The starting design was a 71-residue minibinder that lay against the antitoxin HigA, using a strand, a helix and part of a further strand to meet it.

Target sequence: MKSQTLDALDALMTDDELAQAKAKAESMLFELNLAEFRRIVQKSQTEVADIMGVKQPTVANLEKNGKDVKLLSLKRYIEALGGKLRLDVELPDGTHRGLDI

Starting design: SEPEFDETTEPLPGGRQRVRYAVESPDRDPLSQLLRFLNLLVGKAMADAPDAELRMRYAGHRLIVDYERPV

Predicted complex (target, then binder):
């Protein structure tokens, strides 16, 4: 019903508010499934398959069965999107450790 | 051009409503601009409804951020 420019919205926000918004947006992106993430970076399953050197049904199956995929398959998929896969382990004391893969 | 977002309110069962912010994102290039739009819409939602659970979708060349609230 109402309409406003993105520039006007940007001008209303403090640097702190923008930083908090960015952190929240990143958290929301972290919760996306693989297919949603691919669509956000604006690539088709076919484009991803071509980069990975596989056929499109392979990509579709990987996105459908994400919990059961091999870690290296997930790494190749993320790299085909232009990303870098990093494992983050939260320990019981709340600290985080990265794992090489 | 100067992109605009729209704000709409949709009634829901049980005396609730959905508030939706949406912007056209007309092309895959540049991705950085789509992410800037997301940051701004999330910031708008956090300012208007700091305790709401936010949802985000991208479909049909539109970026959408919404939440539900009681009337």
């Amino acid at each position: 019903m109402k309409s406003q420019t993105l520039d006007a919205l940007d001008a209303l926000m403090t640097d702190d508010e923008l930083a908090q918004a960015k952190a929240k947006a990143e958290s929301m992106l972290f919760e996306l499934n693989l297919a949603e993430f691919r669509r956000i970076v604006q690539k088709s399953q076919t484009e991803v398959a071509d980069i990975m050197g596989v056929k499109q049904p392979t990509v579709a199956n990987l996105e459908k069965n994400g919990k059961d995929v091999k870690l290296l398959s997930l790494k190749r998929y993320i790299e085909a999107l232009g990303g870098k896969l990093r494992l983050d382990v939260e320990l019981p004391d709340g600290t985080h450790r990265g794992l090489d893969i | 051009s100067e992109p605009e977002f729209d704000e709409t309110t949709e009634p829901l069962p049980g005396g609730r409503q959905r508030v939706r912010y949406a912007v056209e994102s007309p092309d895959r290039d540049p991705l950085s601009q789509l992410l800037r739009f997301l940051n701004l819409l999330v910031g708008k939602a956090m300012a208007d409804a700091p305790d709401a659970e936010l949802r985000m979708r991208y479909a049909g060349h539109r970026l959408i951020v919404d939440y539900e609230r009681p009337v």

All structures and outcomes described here were predicted by computation, and none was measured in an experiment.

The binder's first strand ran alongside the target's N-terminal strand, with binder Pro3, Phe5 and Glu7 making backbone hydrogen bonds to target Leu6, Gln4 and Lys2. On the binder's helix, Phe37, Leu40 and Lys44 rested against the short target helix bearing Leu6 and Leu9, and Arg36 formed salt bridges with target Asp7 and Asp10. Binder Leu38, Asn39, Val42 and Met46 faced the next target helix, between Gln20 and Leu29. Farther along, binder Leu54, Met56 and Tyr58 reached target residues from Met28 to Gln42. Each trial made one or two swaps in the template, meaning the best design up to that point.

Trial 1 combined E7D in the first strand with R28A in a loop, and the modelled interaction got weaker, so neither swap was kept. Binder Glu7 had paired with the backbone of target Lys2 and leaned against that residue, while Arg28 had no lasting contact. The variant could not be placed reliably on the target. Aspartate keeps the charge with less reach, which may suit Lys2 less well, but either swap could have been responsible.

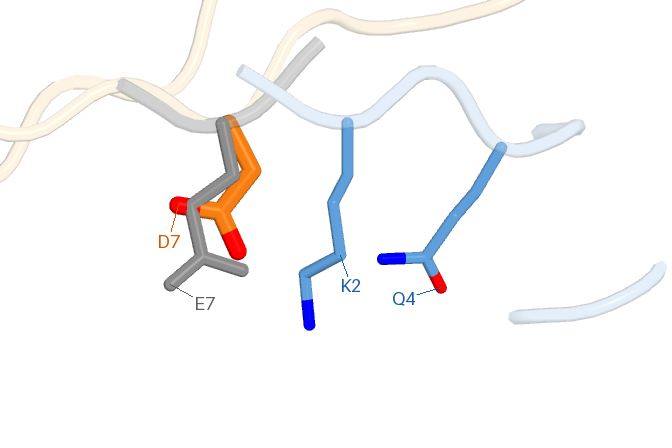
The E7D swap beside target Lys2 and Gln4, with the old side chain in gray, the new one in orange and target residues in blue. Each close-up shows one of several predicted models, with close polar atoms joined by dashes; the text counts only contacts that most of the models share.

Trial 2 made E4R in the first strand, which was predicted to be helpful and became part of the template. Binder Glu4 had hydrogen-bonded to target Ser3 and lain against Gln4 and Thr5. Arginine kept those contacts and added a hydrogen bond to the Ser3 backbone, while binder Asp6 gained its own bond to Ser3. A longer side chain without the negative charge may have helped the two strands settle together.

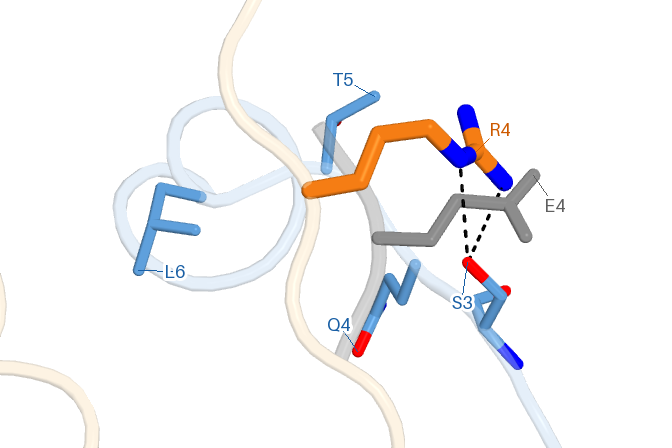
The E4R swap with target Ser3, Gln4, Thr5 and Leu6.

In trial 3, F5I and E7H together gave a design expected to be a much weaker binder, and it was dropped. Binder Phe5 had joined the strand pairing at target Gln4 while contacting Leu6 and Leu9, and Glu7 had continued the pairing at Lys2. No dependable arrangement emerged for the variant. Isoleucine may cover the two leucines less fully than a ring does, although its effect cannot be separated from that of the histidine.

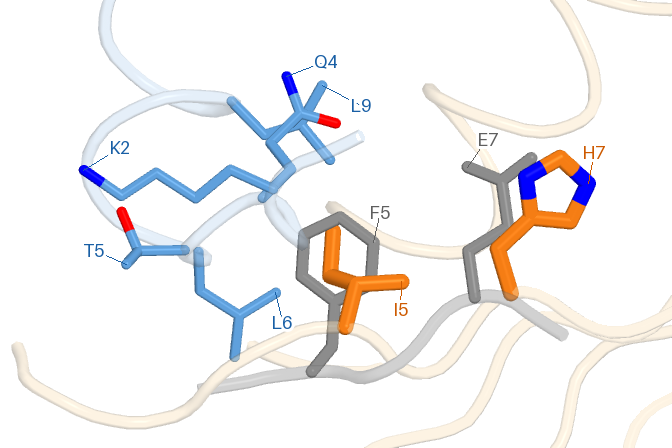
The F5I and E7H swaps with target Lys2, Gln4, Thr5, Leu6 and Leu9.

Trial 4 placed L35E in the helix; it was predicted to be harmless but brought no gain, and the template stayed as it was. Binder Leu35 had only grazed target Leu29, and the glutamate found no regular partner. Elsewhere, binder Pro30 and Leu31 came against target Ile40, Tyr58 gained a backbone hydrogen bond with target Glu36, and Ser25 lost its bond to target Gln42. The leucine apparently contributed little that could be lost.

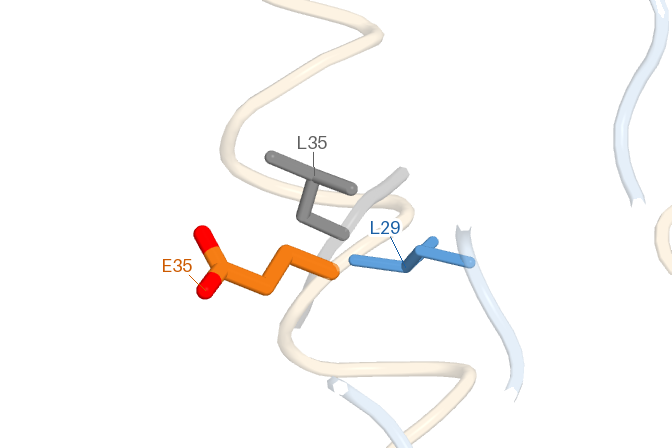
The L35E swap near target Leu29.

With R4N in trial 5, the modelled interaction became far weaker, so Arg4 was retained. The arginine had bonded to target Ser3 and stretched along Gln4 and Thr5, whereas the asparagine variant had no trustworthy placement. Asparagine can form hydrogen bonds too, but it is shorter than either arginine or the original glutamate, which suggests that reach matters at this position.

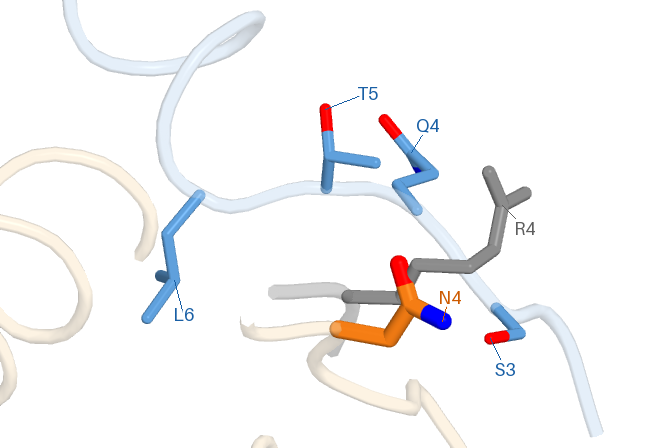
The R4N swap alongside target Ser3, Gln4, Thr5 and Leu6.

Trial 6 introduced L41F in the helix, a swap predicted to be very harmful and not carried forward. Binder Leu41 had made only light contact with target Leu6 and Leu9, and the position of the variant on the target was uncertain. Light contact need not mean spare room. The larger, stiffer ring may have crowded those leucines or disturbed the binder's own core.

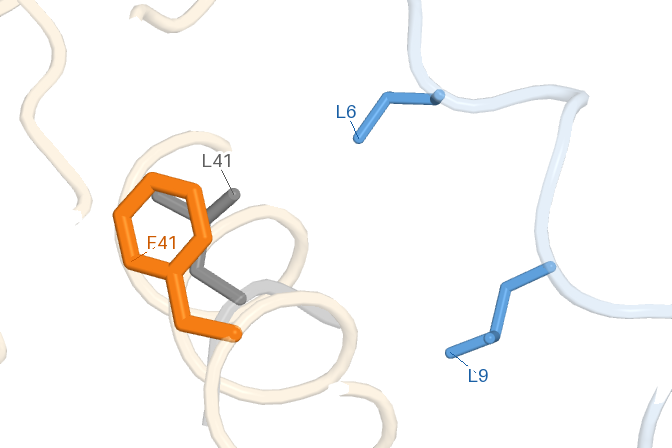
The L41F swap with target Leu6 and Leu9.

Trial 7 paired E2N, in the binder's opening loop, with E7Q; the result was expected to be a weaker binder and was set aside. Binder Glu2 had sat close to the like charge of target Asp7. Asparagine removed that repulsion and hydrogen-bonded to target Thr5 and the Asp7 backbone, while Gln7 kept the contacts with target Lys2. Binder Asp27 and Tyr58 gained contact with target Gln42, but Asp6 lost its bond to target Ser3 and Leu40 drew away from target Leu9. The local contacts do not explain the decline, which may reflect those more distant losses or the missing negative charge beside Lys2.

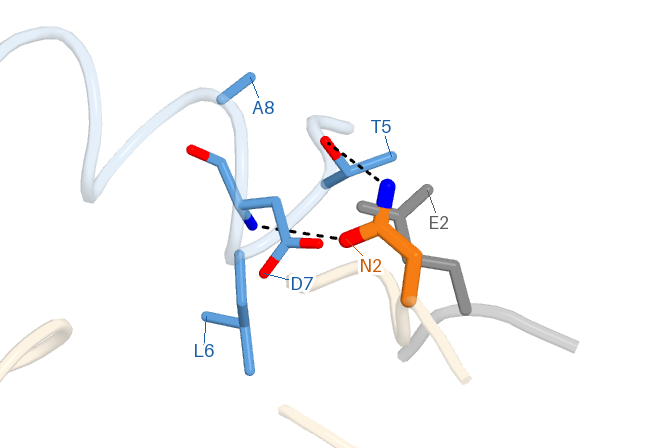
The E2N swap with target Thr5, Leu6, Asp7 and Ala8.

Trial 8 joined L35E with L38A in the helix, and the modelled interaction got stronger, so both entered the template. Binder Leu38 had pressed against target Ala25 and Leu29, while alanine touched only Leu29. Glu35 also met Leu29, despite lying near the like charge of target Glu26. The shifts around target Ile40, Glu36 and Gln42 seen in trial 4 recurred, and binder Met56 lost contact with target Leu32. Because L35E alone had made no difference to the same template, the gain points to L38A, at least in the company of Glu35. A small side chain may let the two helices fit together more comfortably.

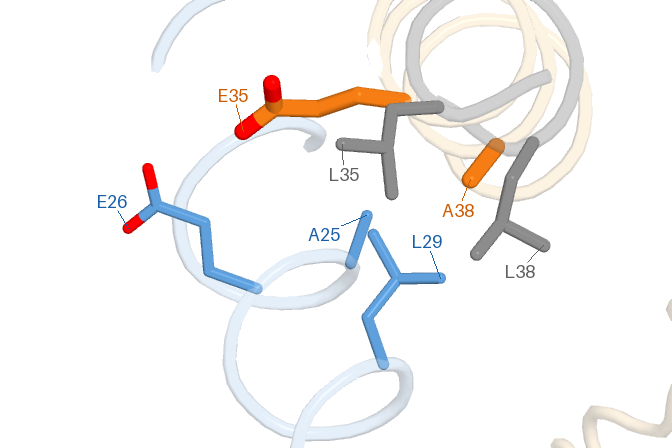
The L38A and L35E swaps facing target Ala25, Glu26 and Leu29.

D6Y, in the first strand, was predicted to be harmful in trial 9 and was discarded. Binder Asp6 had touched target Met1 and hydrogen-bonded to Ser3; tyrosine touched both but made no such bond. Binder Pro3 also lost its backbone pairing with target Leu6, and Arg4 its bond to the Ser3 backbone. The bulky ring seems to have loosened the strand pairing, and new contacts elsewhere with target Leu6 and Leu29 did not make up for it.

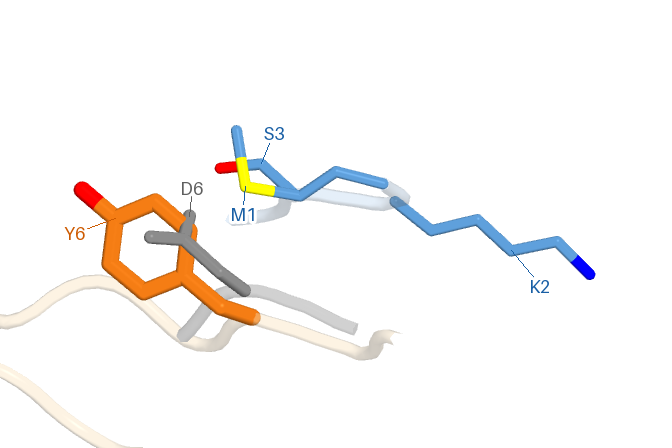
The D6Y swap with target Met1, Lys2 and Ser3.

Trial 10, E2G, left the modelled interaction about as strong as before, and the template kept Glu2. Glycine gave up the contacts with target Thr5 and Asp7, but also removed the repulsion from Asp7. These effects may have cancelled, or this end of the binder may simply matter little.

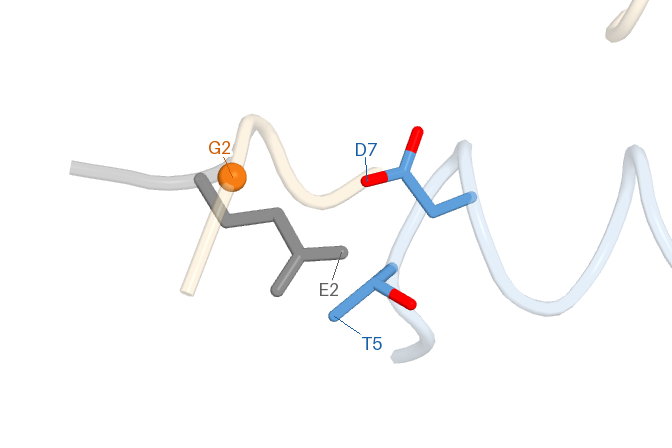
The E2G swap near target Thr5 and Asp7.

In trial 11, A38Y produced what was expected to be a weaker binder, so the alanine stayed. Binder Ala38 had sat against target Leu29, whereas tyrosine met Phe30 instead, and binder Met56 picked up a contact with target Ala25. The change of partner suggests that the ring did not fit where the alanine had been, in keeping with limited space between the helices.

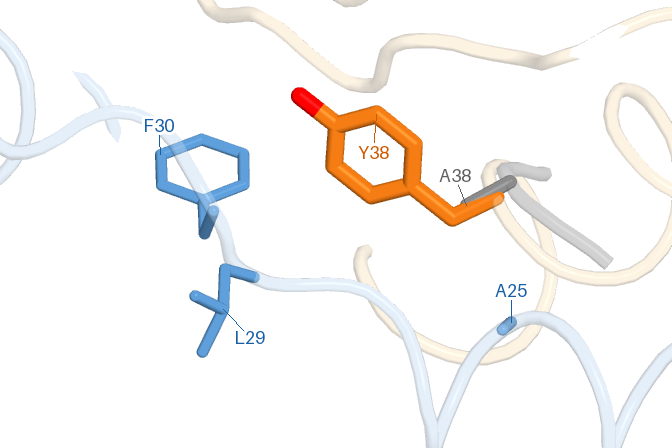
The A38Y swap with target Ala25, Leu29 and Phe30.

Trial 12 made R57Q in the third strand, which strengthened the modelled interaction and was adopted. Binder Arg57 had brushed target Leu32 and Glu36, and glutamine brushed only Leu32. The clearer changes lay elsewhere: binder Leu34 closed on target Leu29 and Met56 on Leu32, while Pro30 and Leu31 left the patch at target Ile40 and Val41. The swap may have acted indirectly, by seating nonpolar side chains better on the target helix, since its own contacts do not account for the gain.

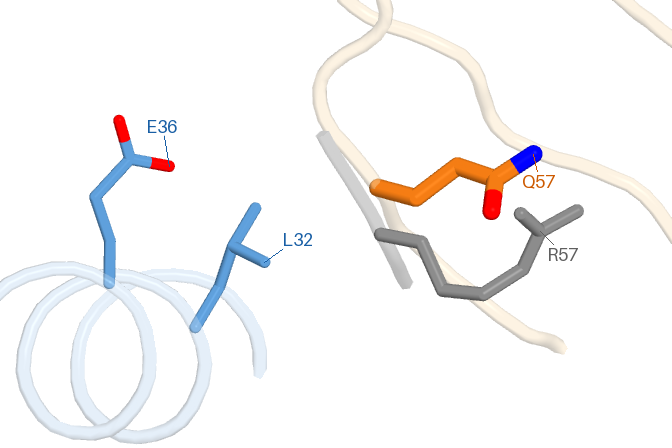
The R57Q swap beside target Leu32 and Glu36.

Trial 13 brought together T8I in the first strand and N39V in the helix. The pair was predicted to be helpful, and both were carried forward. Binder Ile8 lay against target Met1, as threonine had. Asn39 had contacted only target Lys22, whereas valine also reached Ala21 and Ala25, a nonpolar surface well suited to a compact hydrophobic side chain. Binder Glu35 was again drawn near target Glu26. The valine offers the more visible explanation, but isoleucine may also suit Met1 better, and neither swap was tested alone.

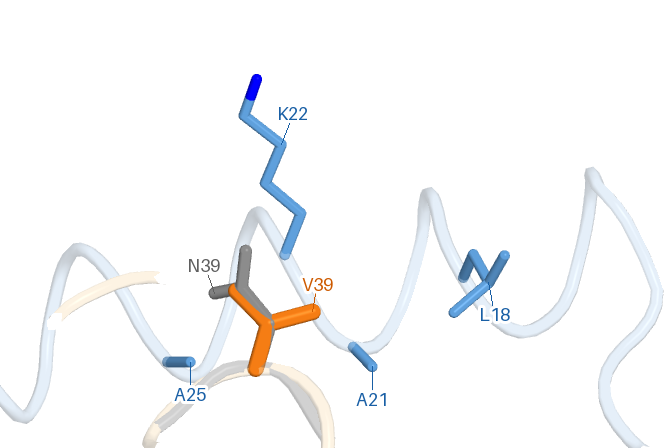
The N39V swap with target Leu18, Ala21, Lys22 and Ala25.

Trial 14 combined V23Y in the second strand with A38M, and the modelled interaction got much weaker, leaving the template unchanged. Tyrosine made fuller contact with target Leu6 than Val23 had, and binder Leu41 also moved against it. Met38 only skimmed target Ala25, losing the alanine's slight touch on Leu29. Meanwhile, binder Pro3 lost its packing against Leu6, Glu2 left target Asp7, and a salt bridge between binder Arg28 and target Glu36 disappeared. Added bulk at either site could have pushed these partners apart.

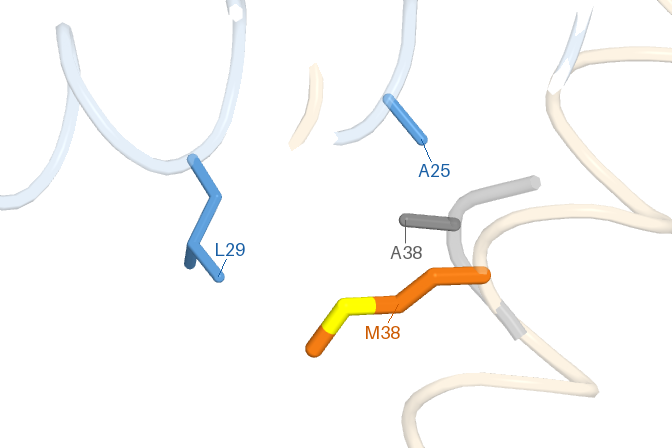
The A38M swap facing target Ala25 and Leu29.

R4M, in trial 15, was predicted to be neutral, and Arg4 remained in the template. Methionine lay along target Ser3, Gln4 and Thr5 just as arginine had, but without the hydrogen bonds to Ser3. Those bonds therefore appear dispensable in this template. Taken with the glutamate and asparagine variants, this suggests that the position favors a long side chain that is not negatively charged.

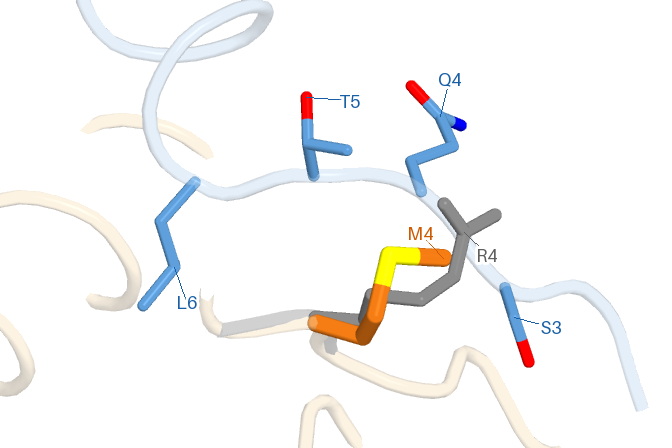
The R4M swap with target Ser3, Gln4, Thr5 and Leu6.

Trial 16 made F5Y in the first strand and L54P in a loop; the design was expected to bind about as well as the template and did not replace it. Binder Tyr5 preserved the pairing with target Gln4 and the contacts with Leu6 and Leu9, adding hydrogen bonds with Ser3 and Gln4. Pro54 touched target Lys24 and Met28 as leucine had, and binder Val42 gained contact with Met28. Both swaps kept the existing packing, which may explain why little changed.

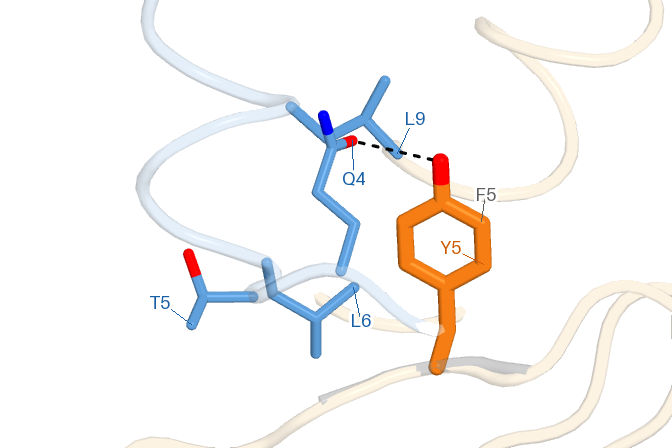
The F5Y swap with target Gln4, Thr5, Leu6 and Leu9.

In trial 17, F5H and A38H were together predicted to be very harmful, and neither was kept. Binder Phe5 had covered target Leu6 and Leu9, and Ala38 had lightly touched Ala25 and Leu29. The variant yielded no reliable complex from which to read new contacts. Histidine is more polar than phenylalanine and much larger than alanine, so it could have suited either nonpolar site poorly.

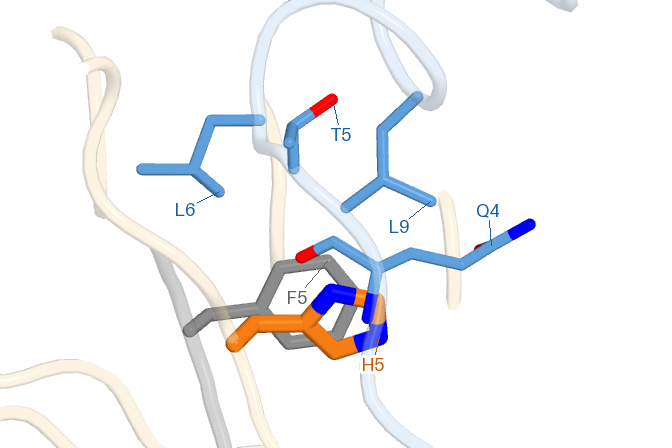
The F5H swap beside target Gln4, Thr5, Leu6 and Leu9.

The best design overall was the one from trial 13, carrying E4R, T8I, L35E, L38A, N39V and R57Q. It was expected to be a far stronger binder than the starting design, and its interface was predicted with confidence.

Final design: SEPRFDEITEPLPGGRQRVRYAVESPDRDPLSQLERFAVLLVGKAMADAPDAELRMQYAGHRLIVDYERPV

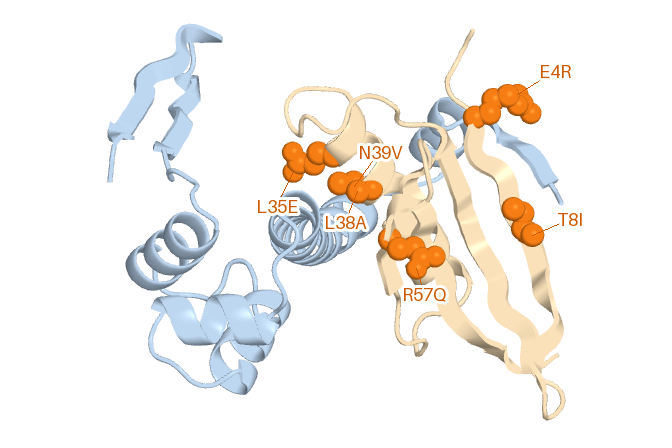
The whole final complex, with the target in pale blue, the binder in pale orange and the side chains that differ from the start as orange spheres.

Against HigA, the predictions favor a binder that pairs a strand with the target's N-terminus, through backbone bonds at binder positions 3, 5 and 7. Position 4 did best with a long side chain, arginine or methionine. Position 5 accepted phenylalanine or tyrosine over target Leu6 and Leu9, and position 6 preferred an aspartate bonding to target Ser3 over a tyrosine. Every variant that replaced Glu7 fared worse, though always with a second swap present. Binder Phe37 and Leu40 against target Leu6, and the salt bridges from Arg36 to target Asp7 and Asp10, were present at both start and finish, but these residues were never varied.

Along the target helix from Gln20 to Glu36, the predictions favor a close, mostly nonpolar fit: alanine at binder position 38 and valine at 39, the latter supported only together with Ile8. Binder Leu34, Val42, Met46, Leu54, Met56 and Tyr58 completed that surface, Arg28 paired with target Glu36, and glutamine was preferred to arginine at 57. Positions 2, 35 and 54 each tolerated a very different side chain. The predictions argue against a short side chain at binder position 4 and against added bulk at 6, 38 or 41. On the weaker evidence of paired swaps, they also discourage tyrosine at 23 and isoleucine or histidine at 5.